# An antibody Fv against a HicB-like antitoxin

The binder covers a varied surface on a HicB-like antitoxin domain-containing protein from Chloroflexota. The site includes the largely hydrophobic face of a helix, neighboring strands, and loops bearing proline, glycine and acidic residues.

Target sequence: MDRMAVATGLKYPAIIDGELGGYGVIIPDIPGVCGAMGDTVDEALTNAEEVLKIFVELIEADGGVVPPPSDPATLELEPGEMIAYVPLRVTAPTA

Starting Fv: VH: EVQLVESGGGLVQPGGSLRLSCAASGYLSSRDDINWVRQAPGKGLEWVGWIYVGTGFTTYAADFKRRFTFSLDTSKSTAYLQMNSLRAEDTAVYYCAKPLYDPGPNSGGFFVWGQGTLVTVSS VL: DIQLTQSPSSLSASVGDRVTITCSASQDVPSTYNWYQQKPGKAPKVLIYFTNHLQSGVPSRFSGSGSGTDFTLTISSLQPEDFATYYCQQSYVIFITFGQGTKVEIK

Here is the predicted structure of the unmutated complex.
Amino acid sequence: MDRMAVATGLKYPAIIDGELGGYGVIIPDIPGVCGAMGDTVDEALTNAEEVLKIFVELIEADGGVVPPPSDPATLELEPGEMIAYVPLRVTAPTA
Amino acid sequence: EVQLVESGGGLVQPGGSLRLSCAASGYLSSRDDINWVRQAPGKGLEWVGWIYVGTGFTTYAADFKRRFTFSLDTSKSTAYLQMNSLRAEDTAVYYCAKPLYDPGPNSGGFFVWGQGTLVTVSS
Amino acid sequence: DIQLTQSPSSLSASVGDRVTITCSASQDVPSTYNWYQQKPGKAPKVLIYFTNHLQSGVPSRFSGSGSGTDFTLTISSLQPEDFATYYCQQSYVIFITFGQGTKVEIK
């Protein structure tokens, strides 16, 4: 049973890597974003949004501190990599 | 090609402390995560946790969160595992390991491993 | 917490046999799965990543398959050098879980 995800206004710079049929998304500010992949760029970014949401919710539930988004100008890209943004959404809190 | 070498293992008494090092032979990328995996004699692999080079963020498996601490010295390309309040059941070979980042998705698989360092906790 | 259960825990087989090792996750979550081979006194090495992608240099007799919670490593024709312990591994967001291992002994 899933609750509605709510926009936070934050977005994380991301790196898209791969080619048609095998794209992945790297969010340099967020460690271990496994499963953020897809056959298309749009699918990979959609999955990255879900993985980011889960990561943040897990860390905050444990009382930890989520790394803030960094400036994309500081990213070091490998050949063939593209920049994108992944918005952070969270499950709406229960009153 | 990055190689990992663990050091600092040895014999220690219960309740003691020990610091392990994981030295990389080359450049560690800000995208690298350095994982610690241990293996007790005759037993399977057990993930201890990891440290993210880019931010210093740490994640621990639940059993280790209170006694083990990771740190990183990026100027030396070296990760550290500080172990405190050691117990006999902490006797194991300790590996450091990392994924390769590369054009393409990250599987979370550890493609680079050190050869391990033995920690023996015994009276 | 997610648990990975491998089956069998050990097996004996003859050279040329087809060997199948299974790995079952306790929950169906978005994750990736990898397989390792470990020989005595050595660090593990990746055989299969992303369920079914064969690592460079790994013989084609190794293959992986699966979806949901059930995953399989297959050795189509066992060779003497395949005498080892095999581990499955799940990566779920930031957490890593290993199966308990399957020891393959050659008769």

All structures and binding outcomes here come from a prediction model, not from measurement. Numbering runs sequentially along each chain rather than following an antibody scheme. Binder residues are marked heavy or light, and the starting Fv is the first running best.

## Trial 1: Heavy position 33

Heavy aspartate 33, in CDR-H1, has no steady target contact and is mutated to tyrosine. Once this mutation is made, the predicted interaction is strengthened, and the variant becomes the running best.

The tyrosine makes no steady contact either, but CDR-H3 engages differently. Heavy Pro103 settles against target Ile15 and Ile16, heavy Pro105 leaves target Gly24 and Met37, and heavy Asp102 nears target Glu81. The benefit may be indirect.

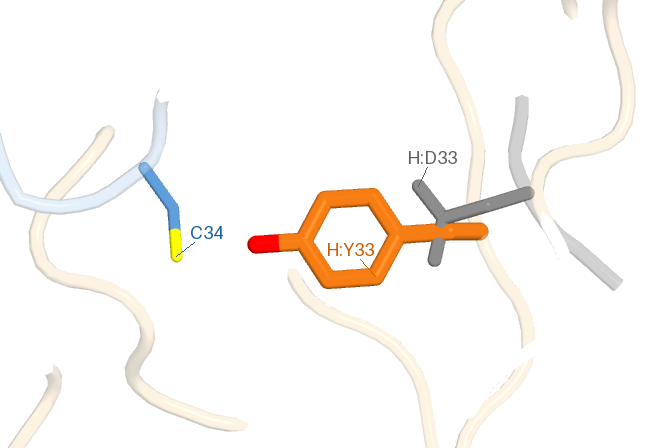
Heavy aspartate 33 to tyrosine near target Cys34, with the old side chain gray, the new one orange and target residues blue. In every panel, a dashed line is a polar contact in that particular model; some don't hold up in repeat predictions, and the text doesn't count them.

## Trial 2: Heavy 100 and light 30

Heavy leucine 100 to serine (CDR-H3) accompanies light proline 30 to isoleucine (CDR-L1). The leucine has no steady contact, while the proline rests on target Glu50. This variant is predicted to bind more avidly than the running best, and replaces it.

Light Ile30 spans target Asn47, Glu50 and Val51, whereas the serine makes no steady contact. Broader packing on the helix is a plausible cause, though neither mutation is tested alone.

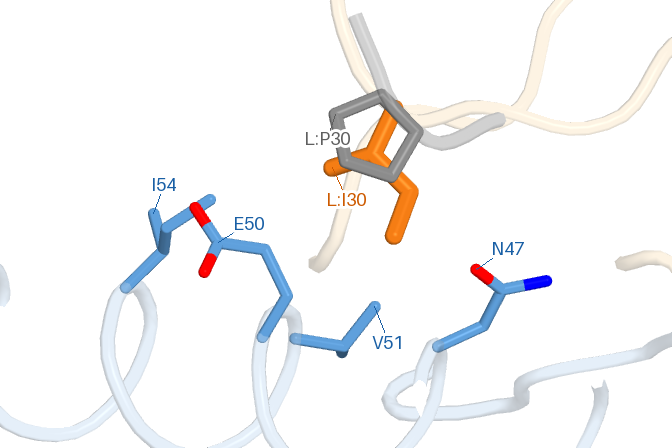
Light proline 30 to isoleucine, with target Asn47, Glu50, Val51 and Ile54.

## Trial 3: Heavy 31 and 103

Next come heavy arginine 31 to tyrosine (CDR-H1) and heavy proline 103 to asparagine (CDR-H3). The arginine lies against target Ile26, hydrogen-bonds to the Glu76 backbone and forms a salt bridge with Glu81. The proline covers target Ile15, Ile16, Asp17, Gly24, Ile26 and Glu81. With these mutations, the binder is predicted to grip worse, so both are dropped.

The tyrosine packs only on target Ile15, and the asparagine finds no steady partner. Losing either the charge pair or the strand packing could be responsible.

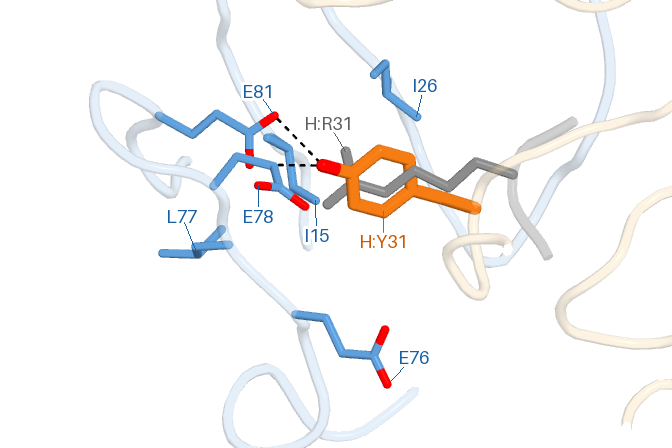
Heavy arginine 31 to tyrosine, with target Ile15, Ile26, Glu76 and Glu81.

## Trial 4: Heavy 31 and 52

The binder is altered by heavy arginine 31 to asparagine and heavy tyrosine 52 to phenylalanine (CDR-H2). The arginine holds target Ile26, Glu76 and Glu81, while the tyrosine touches target Pro31 and hydrogen-bonds to the Pro28 backbone. The modelled grip is loosened, and the running best stays.

The pose shifts. The asparagine only grazes target Pro28, and the phenylalanine keeps Pro31 without the hydrogen bond. Both arginine replacements give up the salt bridge, suggesting that it matters, although each has a companion mutation.

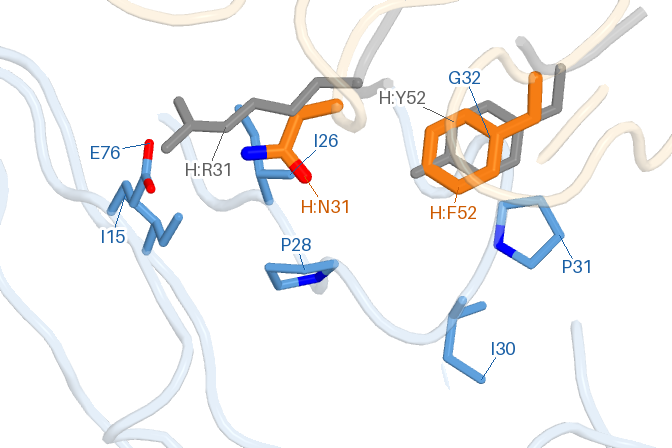
Heavy arginine 31 to asparagine and tyrosine 52 to phenylalanine, with target Ile26, Pro28, Pro31 and Glu76.

## Trial 5: Heavy 57 and 106

Heavy phenylalanine 57 to leucine (CDR-H2) joins heavy asparagine 106 to proline (CDR-H3). The phenylalanine touches target Pro31, Phe55 and Ile59, and the asparagine touches Ile26. The predicted interaction loses strength against the running best, and the pair is discarded.

In a shifted pose, the proline keeps target Ile26 but the leucine retains only Pro31. Leucine may be too small to reach the helix, or proline may distort CDR-H3, where heavy Pro103 loses target Ile15 and Ile16.

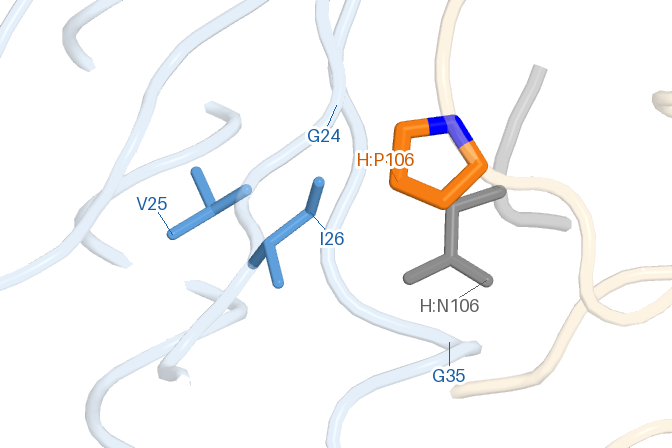
Heavy asparagine 106 to proline, with target Gly24, Val25, Ile26 and Gly35.

## Trial 6: Heavy position 104

Heavy glycine 104, in CDR-H3, brushes target Asp17, Gly22, Gly24 and Met37. Once it becomes aspartate, the computed interaction is undermined, and the glycine stays.

The aspartate merely skims target Met37, and heavy Pro103 loses target Ile15. New contacts elsewhere, including a salt bridge from heavy Lys65 to target Asp62, do not compensate. A side chain may fit poorly here, particularly an acid near target Asp17.

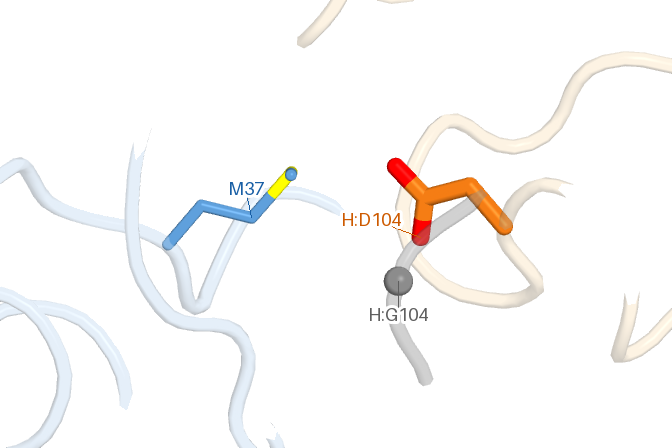
Heavy glycine 104 to aspartate near target Met37, with the old binder laid onto the new pose.

## Trial 7: Heavy position 111

Heavy phenylalanine 111, a CDR-H3 residue without steady target contact, becomes tyrosine. The variant is expected to bind about as well as the running best, and is not adopted.

The tyrosine also stays clear of the target, so its hydroxyl presumably has little to contribute.

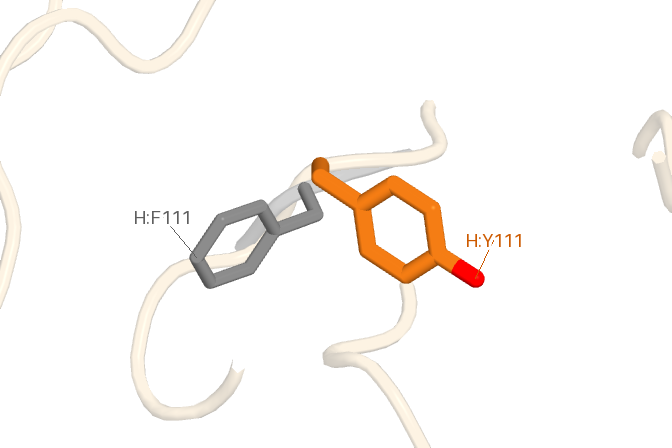
Heavy phenylalanine 111 to tyrosine, with no target residue close enough to draw.

## Trial 8: Light position 93

Light valine 93, in CDR-L3, sits against Val51, Ile54 and Phe55 of the target helix. With glutamate in its place, the binder is predicted to grip far worse, and the valine is kept.

The complex cannot be modelled with confidence, so new contacts are unknown. Burying a charge among hydrophobic side chains would probably be costly.

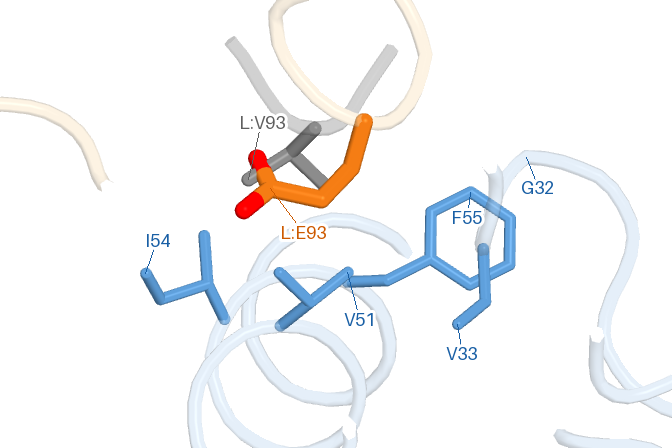
Light valine 93 to glutamate, with target Val51, Ile54 and Phe55.

## Trial 9: Heavy 102 and 107

CDR-H3 is altered by heavy aspartate 102 to arginine and heavy serine 107 to glycine. The aspartate lies near the similarly charged target Glu81, and the serine grazes Met37. The predicted grip is tightened, giving a new running best.

Heavy Arg102 forms salt bridges with target Asp17 and Glu81, packs against Glu78 and Glu81, and hydrogen-bonds to the Pro79 backbone. Heavy Tyr101 gains a hydrogen bond to target Glu78, while the glycine still just grazes Met37. Turning repulsion into attraction is the likeliest explanation, though the glycine may contribute.

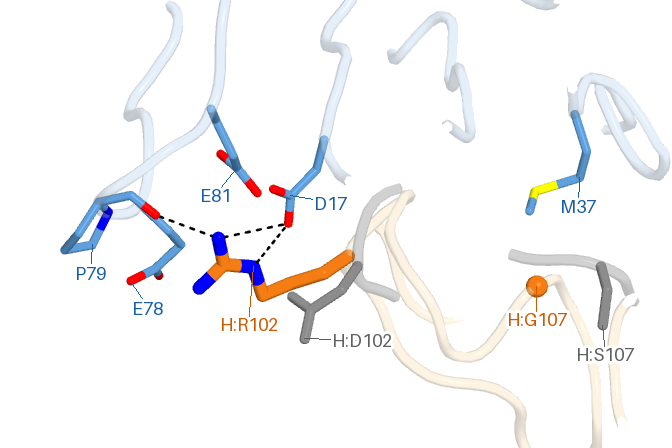
Heavy aspartate 102 to arginine and serine 107 to glycine, with target Asp17, Met37, Glu78, Pro79 and Glu81.

## Trial 10: Heavy 52 and light 91

Heavy tyrosine 52 to tryptophan comes with light serine 91 to isoleucine (CDR-L3). The tyrosine contacts target Pro31 and the Pro28 backbone, and the serine has no steady partner. The modelled interaction gains strength, and both mutations carry forward.

The tryptophan keeps target Pro31 but gives up the hydrogen bond, which therefore seems dispensable. The isoleucine lightly touches target Cys34 and Gly35. Added nonpolar bulk may help, but the contacts offer no clear explanation.

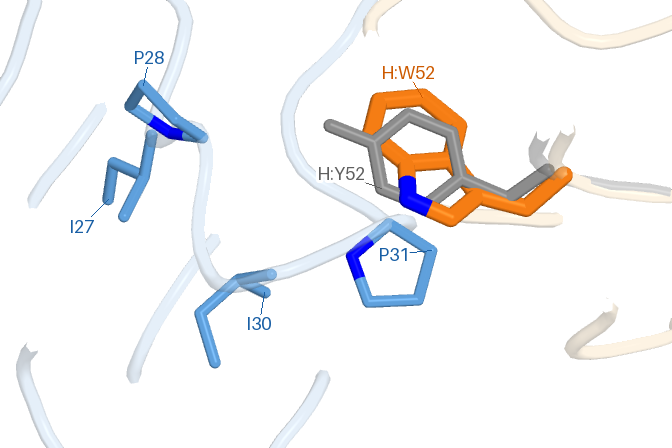
Heavy tyrosine 52 to tryptophan, with target Ile27, Pro28, Ile30 and Pro31.

## Trial 11: Heavy 105 and 108

Heavy proline 105 to histidine and heavy glycine 108 to valine replace CDR-H3 residues that lack steady contacts. Once these are made, the predicted interaction is undermined, and neither is kept.

The histidine finds no steady partner, and the valine only skims target Met37. Meanwhile, heavy Arg102 loses its salt bridge to target Asp17, and heavy Tyr101 its hydrogen bond to target Glu78. The original residues may shape the loop for their neighbors.

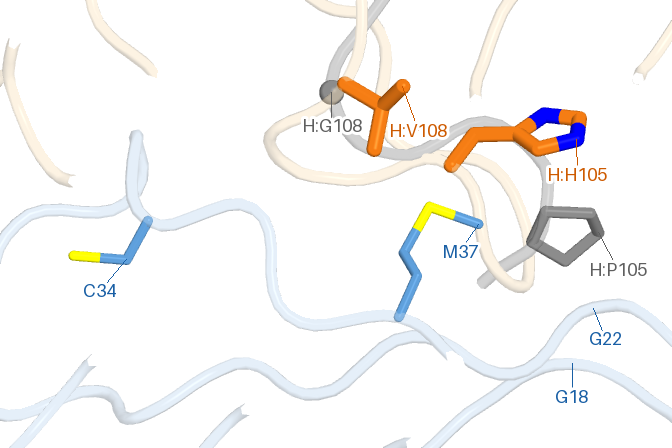
Heavy proline 105 to histidine and glycine 108 to valine, with target Gly18, Gly22, Cys34 and Met37.

## Trial 12: Heavy 104 and 107

Heavy glycine 104 to alanine is paired with heavy glycine 107 to threonine. Both glycines brush target Met37, and the first also skims Asp17, Gly18, Gly22 and Gly24. The variant is predicted to bind less avidly than the running best, which stands.

The alanine packs on target Asp17 and the threonine on Met37, but heavy Pro103 loses target Ile15 and Ile16. Even small side chains may lift the loop off the strand.

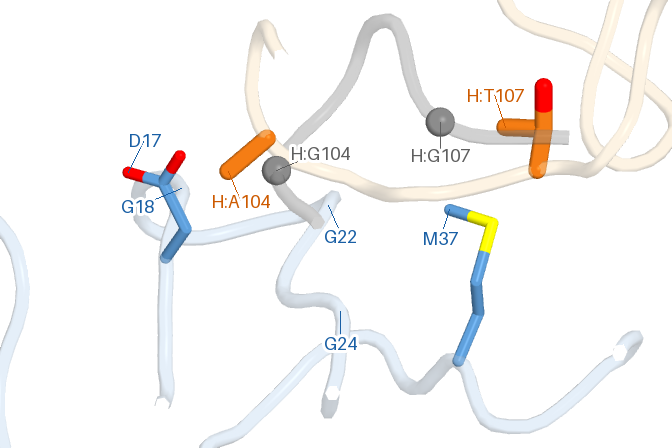
Heavy glycine 104 to alanine and glycine 107 to threonine, with target Asp17, Gly22, Gly24 and Met37.

## Trial 13: Heavy 102 and light 93

Heavy arginine 102 to tryptophan accompanies light valine 93 to threonine. The arginine engages target Asp17, Glu78, Pro79 and Glu81, and the valine meets Val51, Ile54 and Phe55. With these mutations, the binder is expected to grip far worse, and both are rejected.

The tryptophan makes no steady contact, and the threonine keeps only target Ile54. Although threonine resembles valine in shape, its hydroxyl probably suits this oily patch poorly. The lost salt bridges could matter just as much.

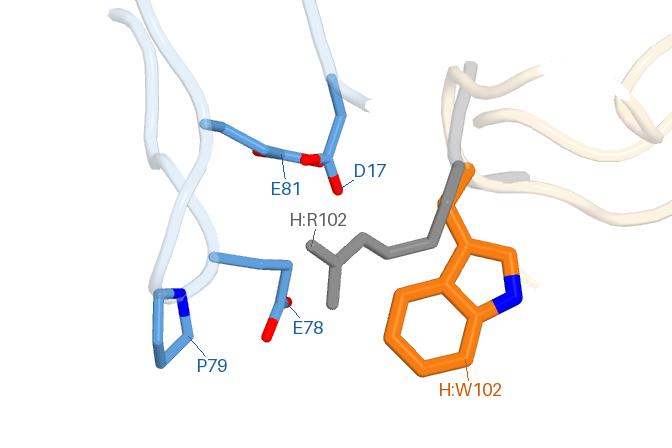
Heavy arginine 102 to tryptophan, with target Asp17, Glu78, Pro79 and Glu81.

## Trial 14: Heavy 108 and light 93

The binder is altered by heavy glycine 108 to lysine and light valine 93 to glycine. The original glycine has no steady contact, while the valine rests on target Val51, Ile54 and Phe55. The computed grip is greatly loosened, so the running best remains.

The lysine finds no steady partner, and light Gly93 scarcely reaches target Phe55. The pose shifts, taking heavy Arg31 away from target Glu81. Along with the glutamate and threonine variants, this suggests that light 93 needs a hydrophobic side chain.

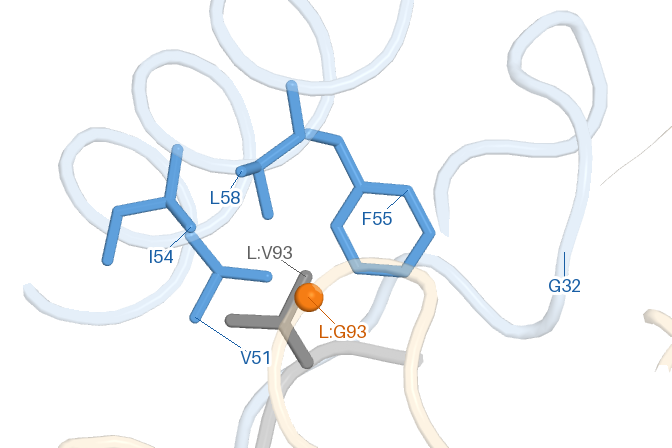
Light valine 93 to glycine, with target Val51, Ile54, Phe55 and Leu58.

## Trial 15: Heavy 52 and 104

Heavy tryptophan 52 to tyrosine joins heavy glycine 104 to arginine. The tryptophan lies on target Pro31, and the glycine skims Asp17, Gly18, Gly22, Gly24 and Met37. The predicted interaction loses strength against the running best, and the pair is set aside.

The tyrosine restores the hydrogen bond to target Pro28. The arginine packs on target Gly18 and Gly22 and hydrogen-bonds to the latter's backbone, while light Phe50 loses that residue. Acidic, small and basic replacements at heavy 104 all accompany predicted losses, pointing to limited room, though the reversion may share responsibility here.

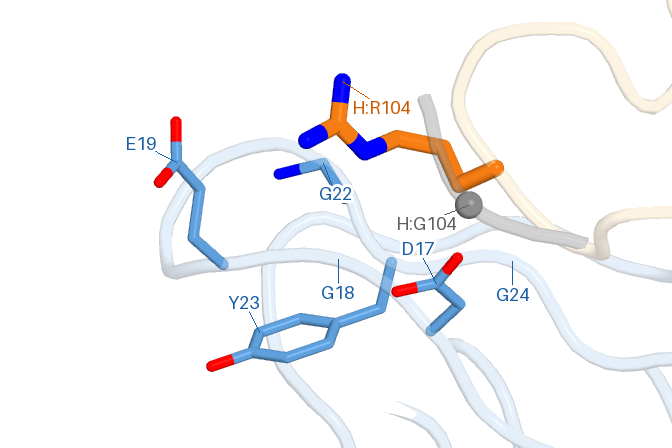
Heavy glycine 104 to arginine, with target Asp17, Gly18, Gly22 and Gly24.

## The resulting design

The overall best comes from trial 10. It carries heavy Tyr33, Trp52, Ser100, Arg102 and Gly107, plus light Ile30 and Ile91. It is predicted to bind far better than the starting Fv, with a confidently modelled interface.

Final Fv: VH: EVQLVESGGGLVQPGGSLRLSCAASGYLSSRDYINWVRQAPGKGLEWVGWIWVGTGFTTYAADFKRRFTFSLDTSKSTAYLQMNSLRAEDTAVYYCAKPSYRPGPNGGGFFVWGQGTLVTVSS VL: DIQLTQSPSSLSASVGDRVTITCSASQDVISTYNWYQQKPGKAPKVLIYFTNHLQSGVPSRFSGSGSGTDFTLTISSLQPEDFATYYCQQIYVIFITFGQGTKVEIK

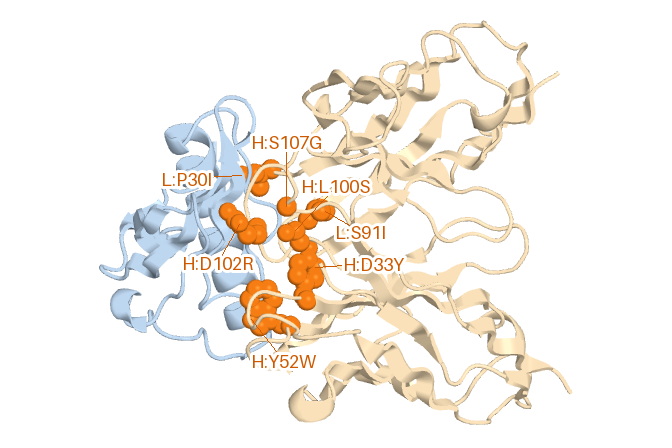
The final complex, with the target pale blue, the binder pale orange and side chains that differ from the start as orange spheres.

## What this target wants

On the target helix, the predictions favor hydrophobic side chains: light Val93 against Val51, Ile54 and Phe55, flanked by light Ile30, Ile94 and Phe95. Around target Pro31, they favor the aromatic cluster of heavy Trp50, Trp52 and Phe57.

At the acidic patch formed by target Asp17, Glu78 and Glu81, the predictions favor arginines at heavy 31 and 102. Along the strands, they favor heavy Pro103 for packing, with Gly104, Pro105, Gly107 and Gly108 probably letting the loop lie close.

They argue against a charged, polar or missing side chain at light 93, an acid at heavy 102, removal of either arginine, and any side chain at heavy 104, even one that makes new contacts.